Client: The target is an anti-sigma factor antagonist from Pseudonocardiaceae: MDRPGVIRPANDRPRASRLSVDTREVDGAVVVEVTGEVDLDTAPRLREAIAVALAETAGGRCVLDLTTVGHLDSAGLTALVDATREAAAQQARLRIVVDANRPVIRPIEITGLNQVLHLYESVDEALDESATS

The starting binder is a nanobody, numbered sequentially along its chain: QVQLVESGGGLVQAGGSLRLSCAASGFTSGFFRMGWYRQAPGKQRELVAAIFSSGNIWYADFVKGRFTISRGNAKNTVYLQMNSLSVEDTAVYYCATKPRASNFARSPDWWGQGTQVTVSS

How does it sit?

Consultant: Its CDR2 lies against a target helix, with Phe52 and Trp58 covering target Val52. Phe32 in CDR1 bridges that helix and a neighbouring strand, while Lys98, Arg100 and Arg106 in CDR3 pair with acidic strand residues. All structures and binding changes here are computed rather than measured.

Client: Binder Lys98 forms a salt bridge with target Asp22 and a hydrogen bond to the Thr23 backbone. Does Lys98Phe change the binder's hold?

Consultant: Yes, it is predicted to lose hold. No reliable pose emerges, but a phenyl ring can supply neither polar interaction.

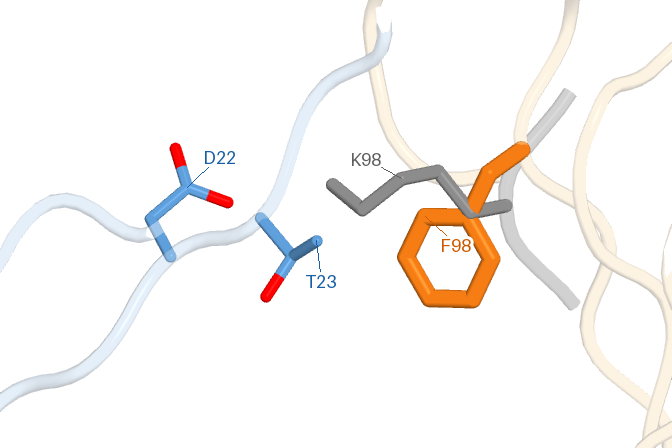
Lys98Phe, old side chain gray and new orange, with target Asp22 and Thr23 in blue. In every panel, a dashed line is a polar contact in that particular model; the text goes by what most predictions agree on, which may be fewer bonds.

Client: Binder Trp58 rests on target Glu48, Val52 and Ala55, while Lys98 pairs with Asp22, and Arg106 with Asp22 and Glu33. Could Trp58Tyr, Lys98Arg and Arg106Thr together boost affinity?

Consultant: No, they are expected to reduce it. The candidate's placement is uncertain, and no single mutation can be blamed.

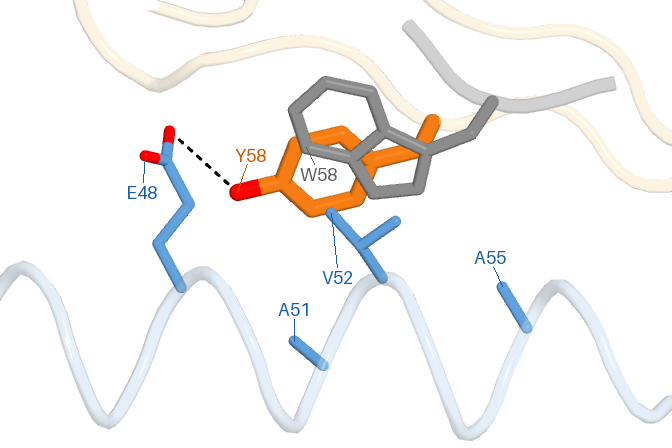
Trp58Tyr with target Glu48, Ala51, Val52 and Ala55.

Client: Will the target be bound less tightly after Lys98Arg alone, which keeps a positive charge for its Asp22?

Consultant: Yes, less tightly in the prediction, with no dependable pose. Charge alone seems insufficient; arginine's broader tip may fit poorly.

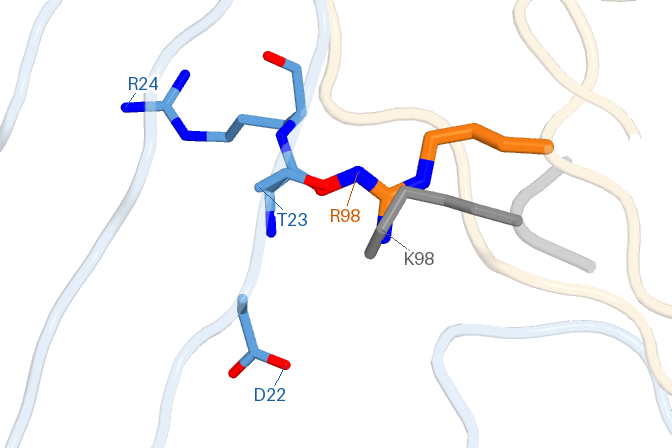
Lys98Arg with target Asp22, Thr23 and Arg24.

Client: Tell me if Trp58Tyr alone, on the target helix around Val52, compromises binding.

Consultant: Yes, predicted binding is compromised. The new contacts are unresolved, but tyrosine's smaller ring probably covers less of the helix.

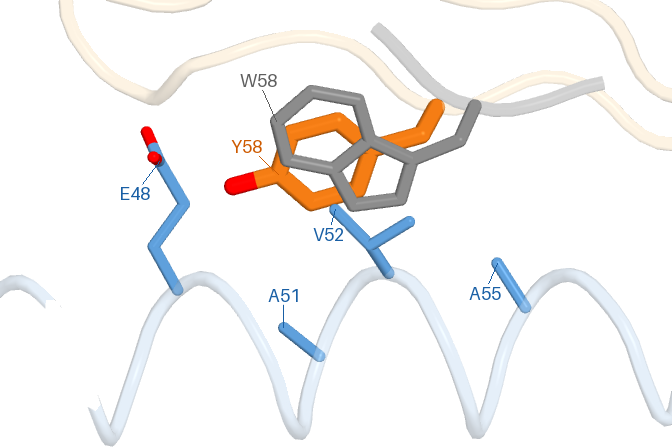
Trp58Tyr beside target Glu48, Ala51, Val52 and Ala55.

Client: Binder Phe104 in CDR3 leans on target Val26 and Leu127. With Phe104Gly, does the binder hold on any differently?

Consultant: Yes, it is predicted to hold on far better. Gly104 makes a backbone-to-backbone hydrogen bond with target Glu25, although some packing on target Thr23 and Arg24 is lost. Removing the ring probably lets the loop settle against the strand. This becomes the parent sequence.

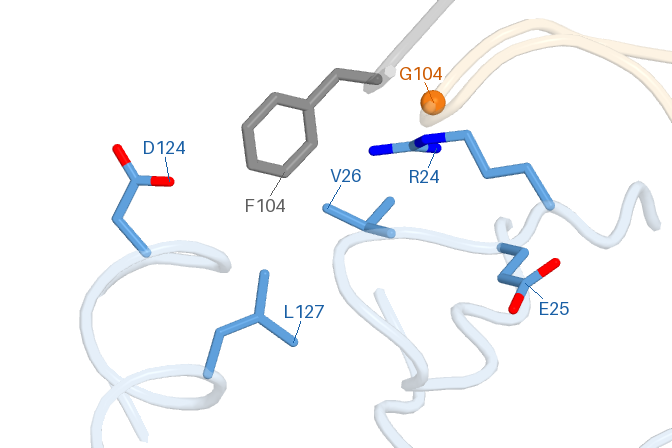
Phe104Gly with target Arg24, Glu25, Val26 and Leu127.

Client: Binder Asn56 hydrogen-bonds to the target helix backbone, Trp58 covers that helix, and Asn103 touches target Val26 and hydrogen-bonds to Asp27. Could Asn56His, Trp58Leu and Asn103Arg boost binding?

Consultant: No, predicted binding falls sharply, leaving no trustworthy pose. Hydrogen bonding and aromatic packing may suffer together.

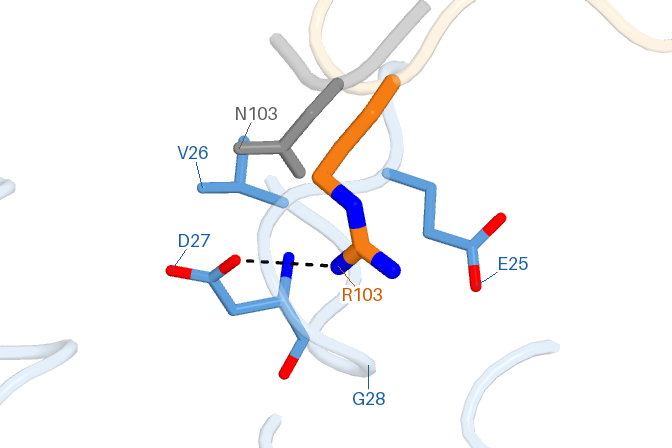
Asn103Arg with target Glu25, Val26 and Asp27.

Client: Binder Lys98 meets target Asp22, Asn103 meets Asp27, and Trp110 rests on Pro9. Is the target bound less tightly after Lys98Arg, Asn103Arg and Trp110Tyr, all in CDR3?

Consultant: Yes, far less tightly as modelled, with the arrangement unresolved. Lys98Arg is unfavourable alone and may contribute; the others' shares are unknown.

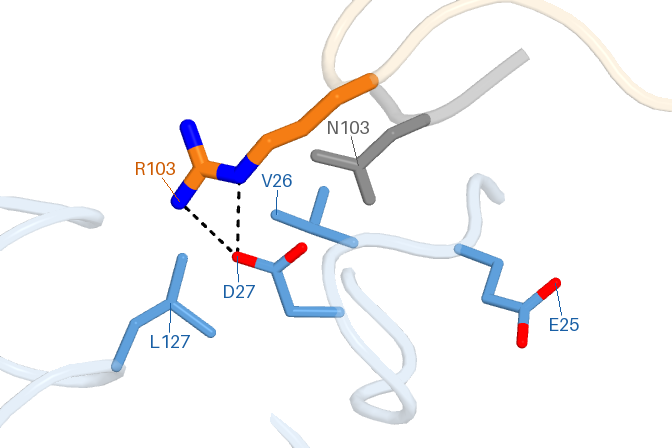
Asn103Arg with target Val26, Asp27 and Leu127.

Client: Binder Ile57 in CDR2 only grazes target Ala55. Does Ile57Thr compromise binding?

Consultant: It doesn't; it strengthens predicted binding. Threonine also just grazes Ala55 and the binder shifts position, so direct contacts don't explain the gain. The parent sequence now carries Phe104Gly and Ile57Thr.

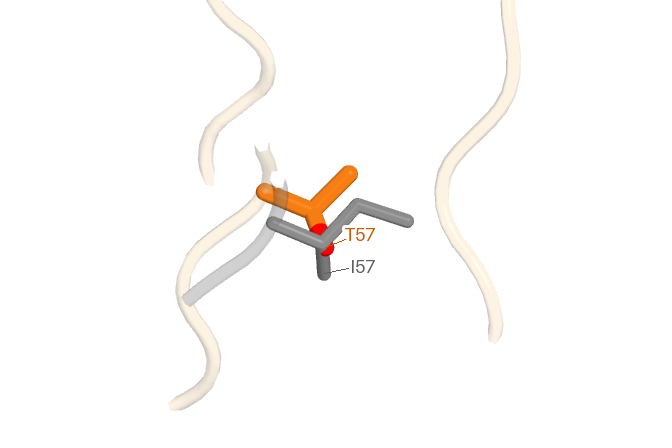
Ile57Thr, with no target residue near enough to draw.

Client: Binder Asn56 now skims target Ala55, Glu56 and Ala58, Trp58 covers the helix, and Arg106 bridges target Asp22 and Glu33. Do Asn56His, Trp58Tyr and Arg106Asn alter the hold?

Consultant: Yes, the computed hold weakens. In a shifted pose, His56 meets target Ala58, Tyr58 covers target Ala51, Val52 and Ala55, and Asn106 hydrogen-bonds to target Asp22. These contacts may not repay the loss of the larger ring and the salt bridges.

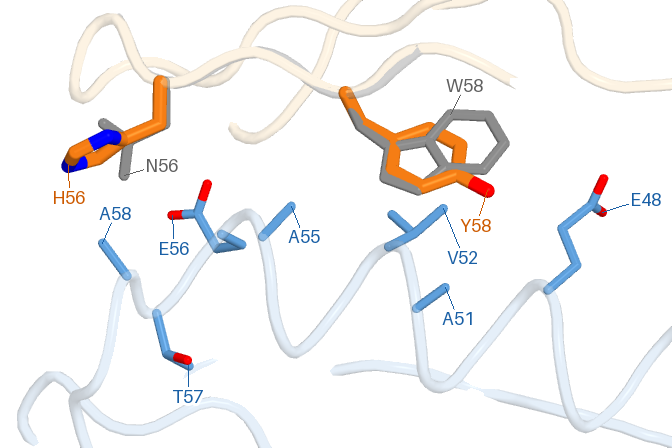
Trp58Tyr and Asn56His with target Ala51, Val52, Ala55 and Ala58.

Client: Binder Phe32 lies across target Thr23 to Glu25 and Glu56, Phe52 covers target Val52, Ala55 and Glu56, and Arg100 pairs with target Glu25. Could Phe32Asn, Phe52His and Arg100Ser raise affinity?

Consultant: No, a large drop is predicted, without a clear pose. Giving up both phenyl rings and a charge pair plausibly removes too much.

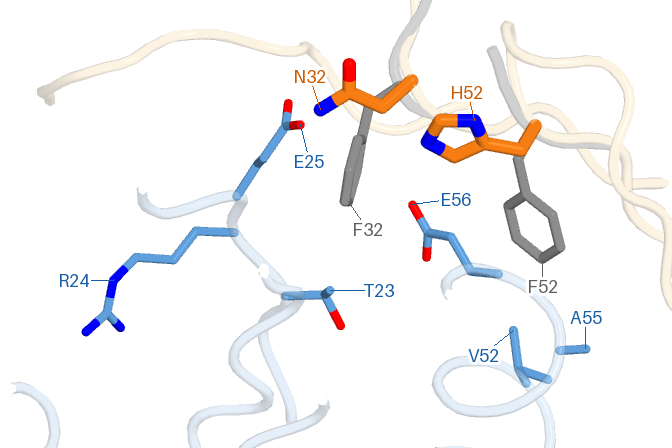
Phe52His and Phe32Asn, laid onto the parent's pose, with target Thr23, Arg24, Val52 and Glu56.

Client: Binder Lys98 and Arg100 pair with target Asp22 and Glu25, and Ser107 brushes Asp22. Will binding be looser after Lys98Arg, Arg100Ala and Ser107Gly?

Consultant: Yes, it is expected to be much looser. The geometry is uncertain, though both salt bridges could be disturbed.

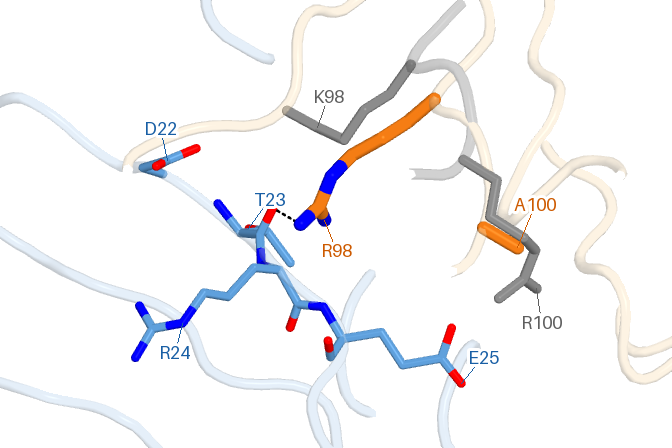
Lys98Arg and Arg100Ala with target Asp22 through Glu25.

Client: Binder Phe52 sits on the helix, while Arg100 and Arg106 engage the acidic strands. Tell me if Phe52Ile, Arg100Gln and Arg106Gly compromise binding.

Consultant: Yes, severely, by prediction. No convincing pose remains, perhaps because helix packing and charge pairing weaken at once.

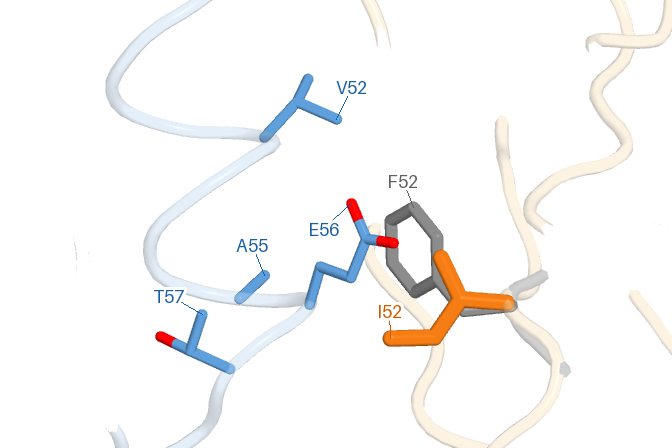
Phe52Ile, laid onto the parent's pose, with target Val52, Ala55 and Glu56.

Client: Binder Gly104 has its backbone bond to target Glu25. Does swapping in Gly104Asp change the hold?

Consultant: Yes, the modelled binder loses hold. Asp104 lacks that bond and only brushes target Val26, against which binder Asn103 no longer packs. An added side chain, especially an acidic one near target Glu25, probably displaces the loop.

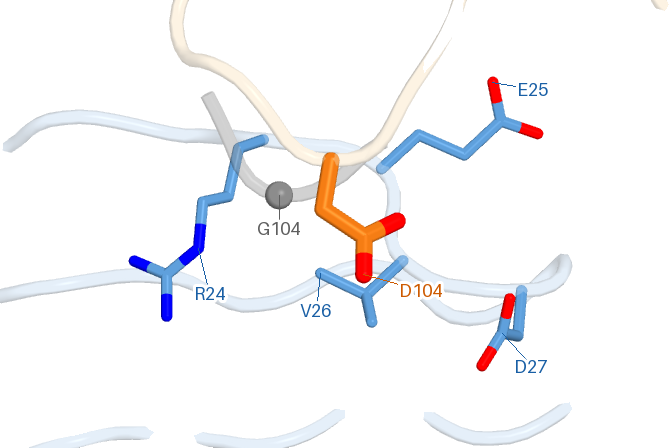
Gly104Asp with target Arg24 through Asp27.

Client: Binder Phe32 spans strand and helix, Phe52 covers the helix, and Gly104 bonds to target Glu25. Could Phe32Asn, Phe52Val and Gly104Ser improve binding?

Consultant: No, they greatly reduce predicted binding. Without a reliable pose, lost aromatic surface and a crowded loop are only possibilities.

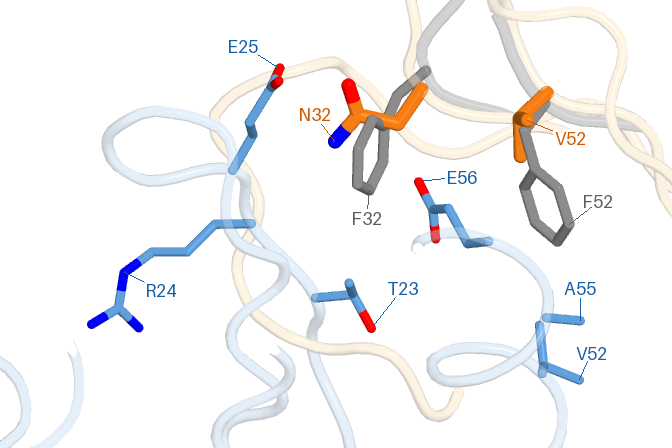
Phe32Asn and Phe52Val, laid onto the parent's pose, with target Thr23, Arg24, Val52 and Glu56.

Client: Binder Phe32 contacts target Thr23 to Glu25 and Glu56, Arg106 pairs with target Asp22 and Glu33, and Trp110 now grazes target Ile7. Is the target held less tightly after Phe32Arg, Arg106Thr and Trp110Tyr?

Consultant: No, more tightly, according to the prediction. The pose shifts, and Arg32 hydrogen-bonds to target Thr23 and forms a salt bridge with Glu56. Binder Thr106 packs against target Arg24, Gly104 gains a hydrogen bond to that arginine, and Tyr110 makes no steady contact. Arg32 plausibly suits this polar spot, though its effect isn't isolated. All three join the parent sequence.

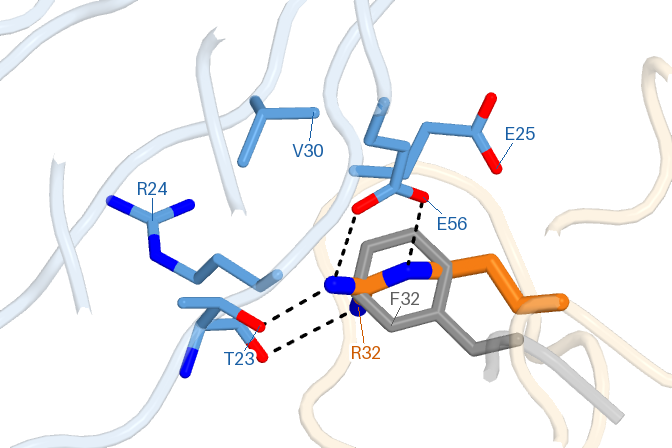
Phe32Arg with target Thr23, Arg24, Glu25 and Glu56.

Client: Binder Ala105 in CDR3 lightly touches target Arg24. Does Ala105Ser compromise binding?

Consultant: Yes, predicted binding suffers greatly. Ser105 grazes target Thr23 and the binder moves. Its Arg32 loses its Thr23 contacts, and new salt bridges to target Glu25 and Glu56 apparently don't compensate. The added hydroxyl may upset the loop's seating.

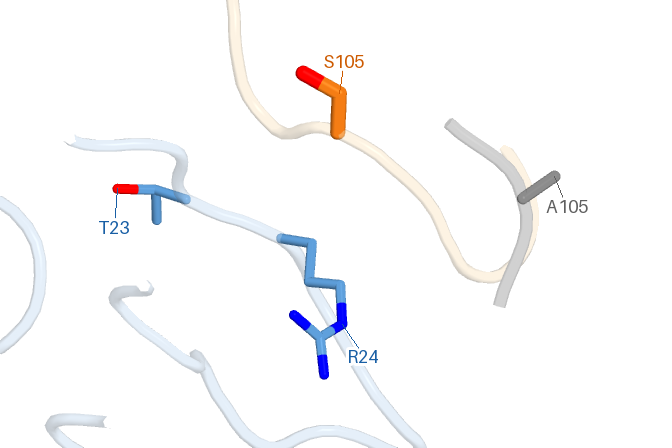
Ala105Ser, with the old binder laid onto the new pose, beside target Thr23 and Arg24.

Client: Binder Asn56 bonds to the backbone of target Ala55, Gly104 bonds to target Arg24 and Glu25, and Thr106 rests on Arg24. With Asn56Met, Gly104Trp and Thr106Arg, is the hold different?

Consultant: Yes, it is predicted to be far weaker, with no settled pose. Bulk at binder position 104 may obstruct the strand contact, and methionine cannot replace asparagine's hydrogen bond.

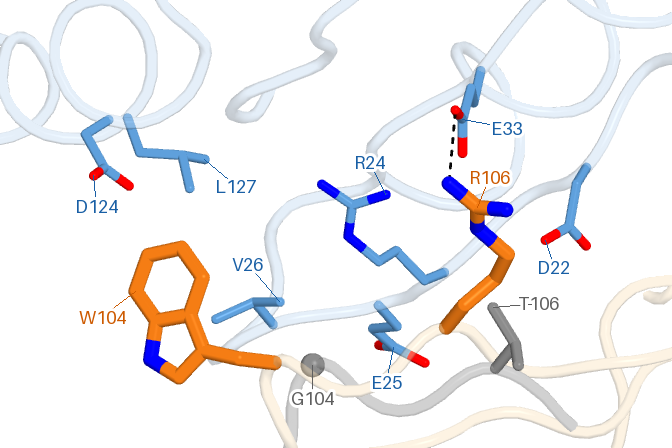
Gly104Trp and Thr106Arg with target Asp22, Arg24, Glu25, Val26 and Glu33.

Client: Which candidate is best overall?

Consultant: The one carrying Phe32Arg, Ile57Thr, Phe104Gly, Arg106Thr and Trp110Tyr: QVQLVESGGGLVQAGGSLRLSCAASGFTSGFRRMGWYRQAPGKQRELVAAIFSSGNTWYADFVKGRFTISRGNAKNTVYLQMNSLSVEDTAVYYCATKPRASNGATSPDYWGQGTQVTVSS

It is predicted to bind far better than the start, with a confidently modelled interface, although binder Asp109 sits near the like charge of target Asp22.

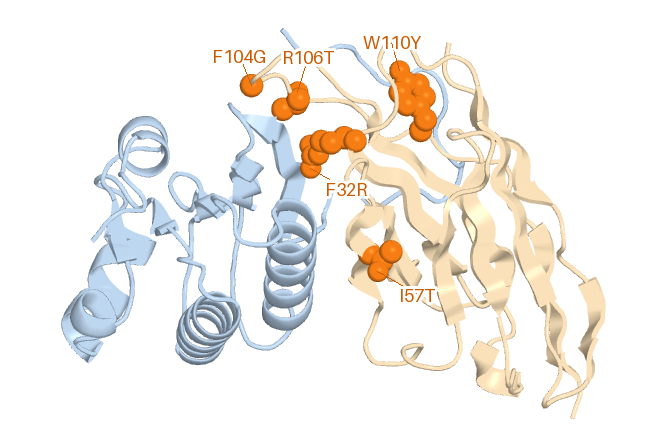
The final complex, target pale blue and binder pale orange, with side chains changed from the start as orange spheres.

Client: What does this target want from a binder?

Consultant: Along the target strand, the predictions favor a close-fitting CDR3: Gly104 for backbone bonding, Ala105 beside it, Asn103 facing target Asp27, and Lys98 facing target Asp22. On the helix, they favor the broad ring of binder Trp58, with Phe52 and Asn56 alongside. Binder Arg32 links strand and helix, though it is favored only as a set with Thr106 and Tyr110, and Thr57 helps for no evident contact reason. The case for Phe52, Asn56 and Asn103 rests on their contacts and on combined mutations.

The predictions disfavor phenylalanine or aspartate at binder position 104, serine at 105, arginine or phenylalanine at 98, and a smaller ring at 58.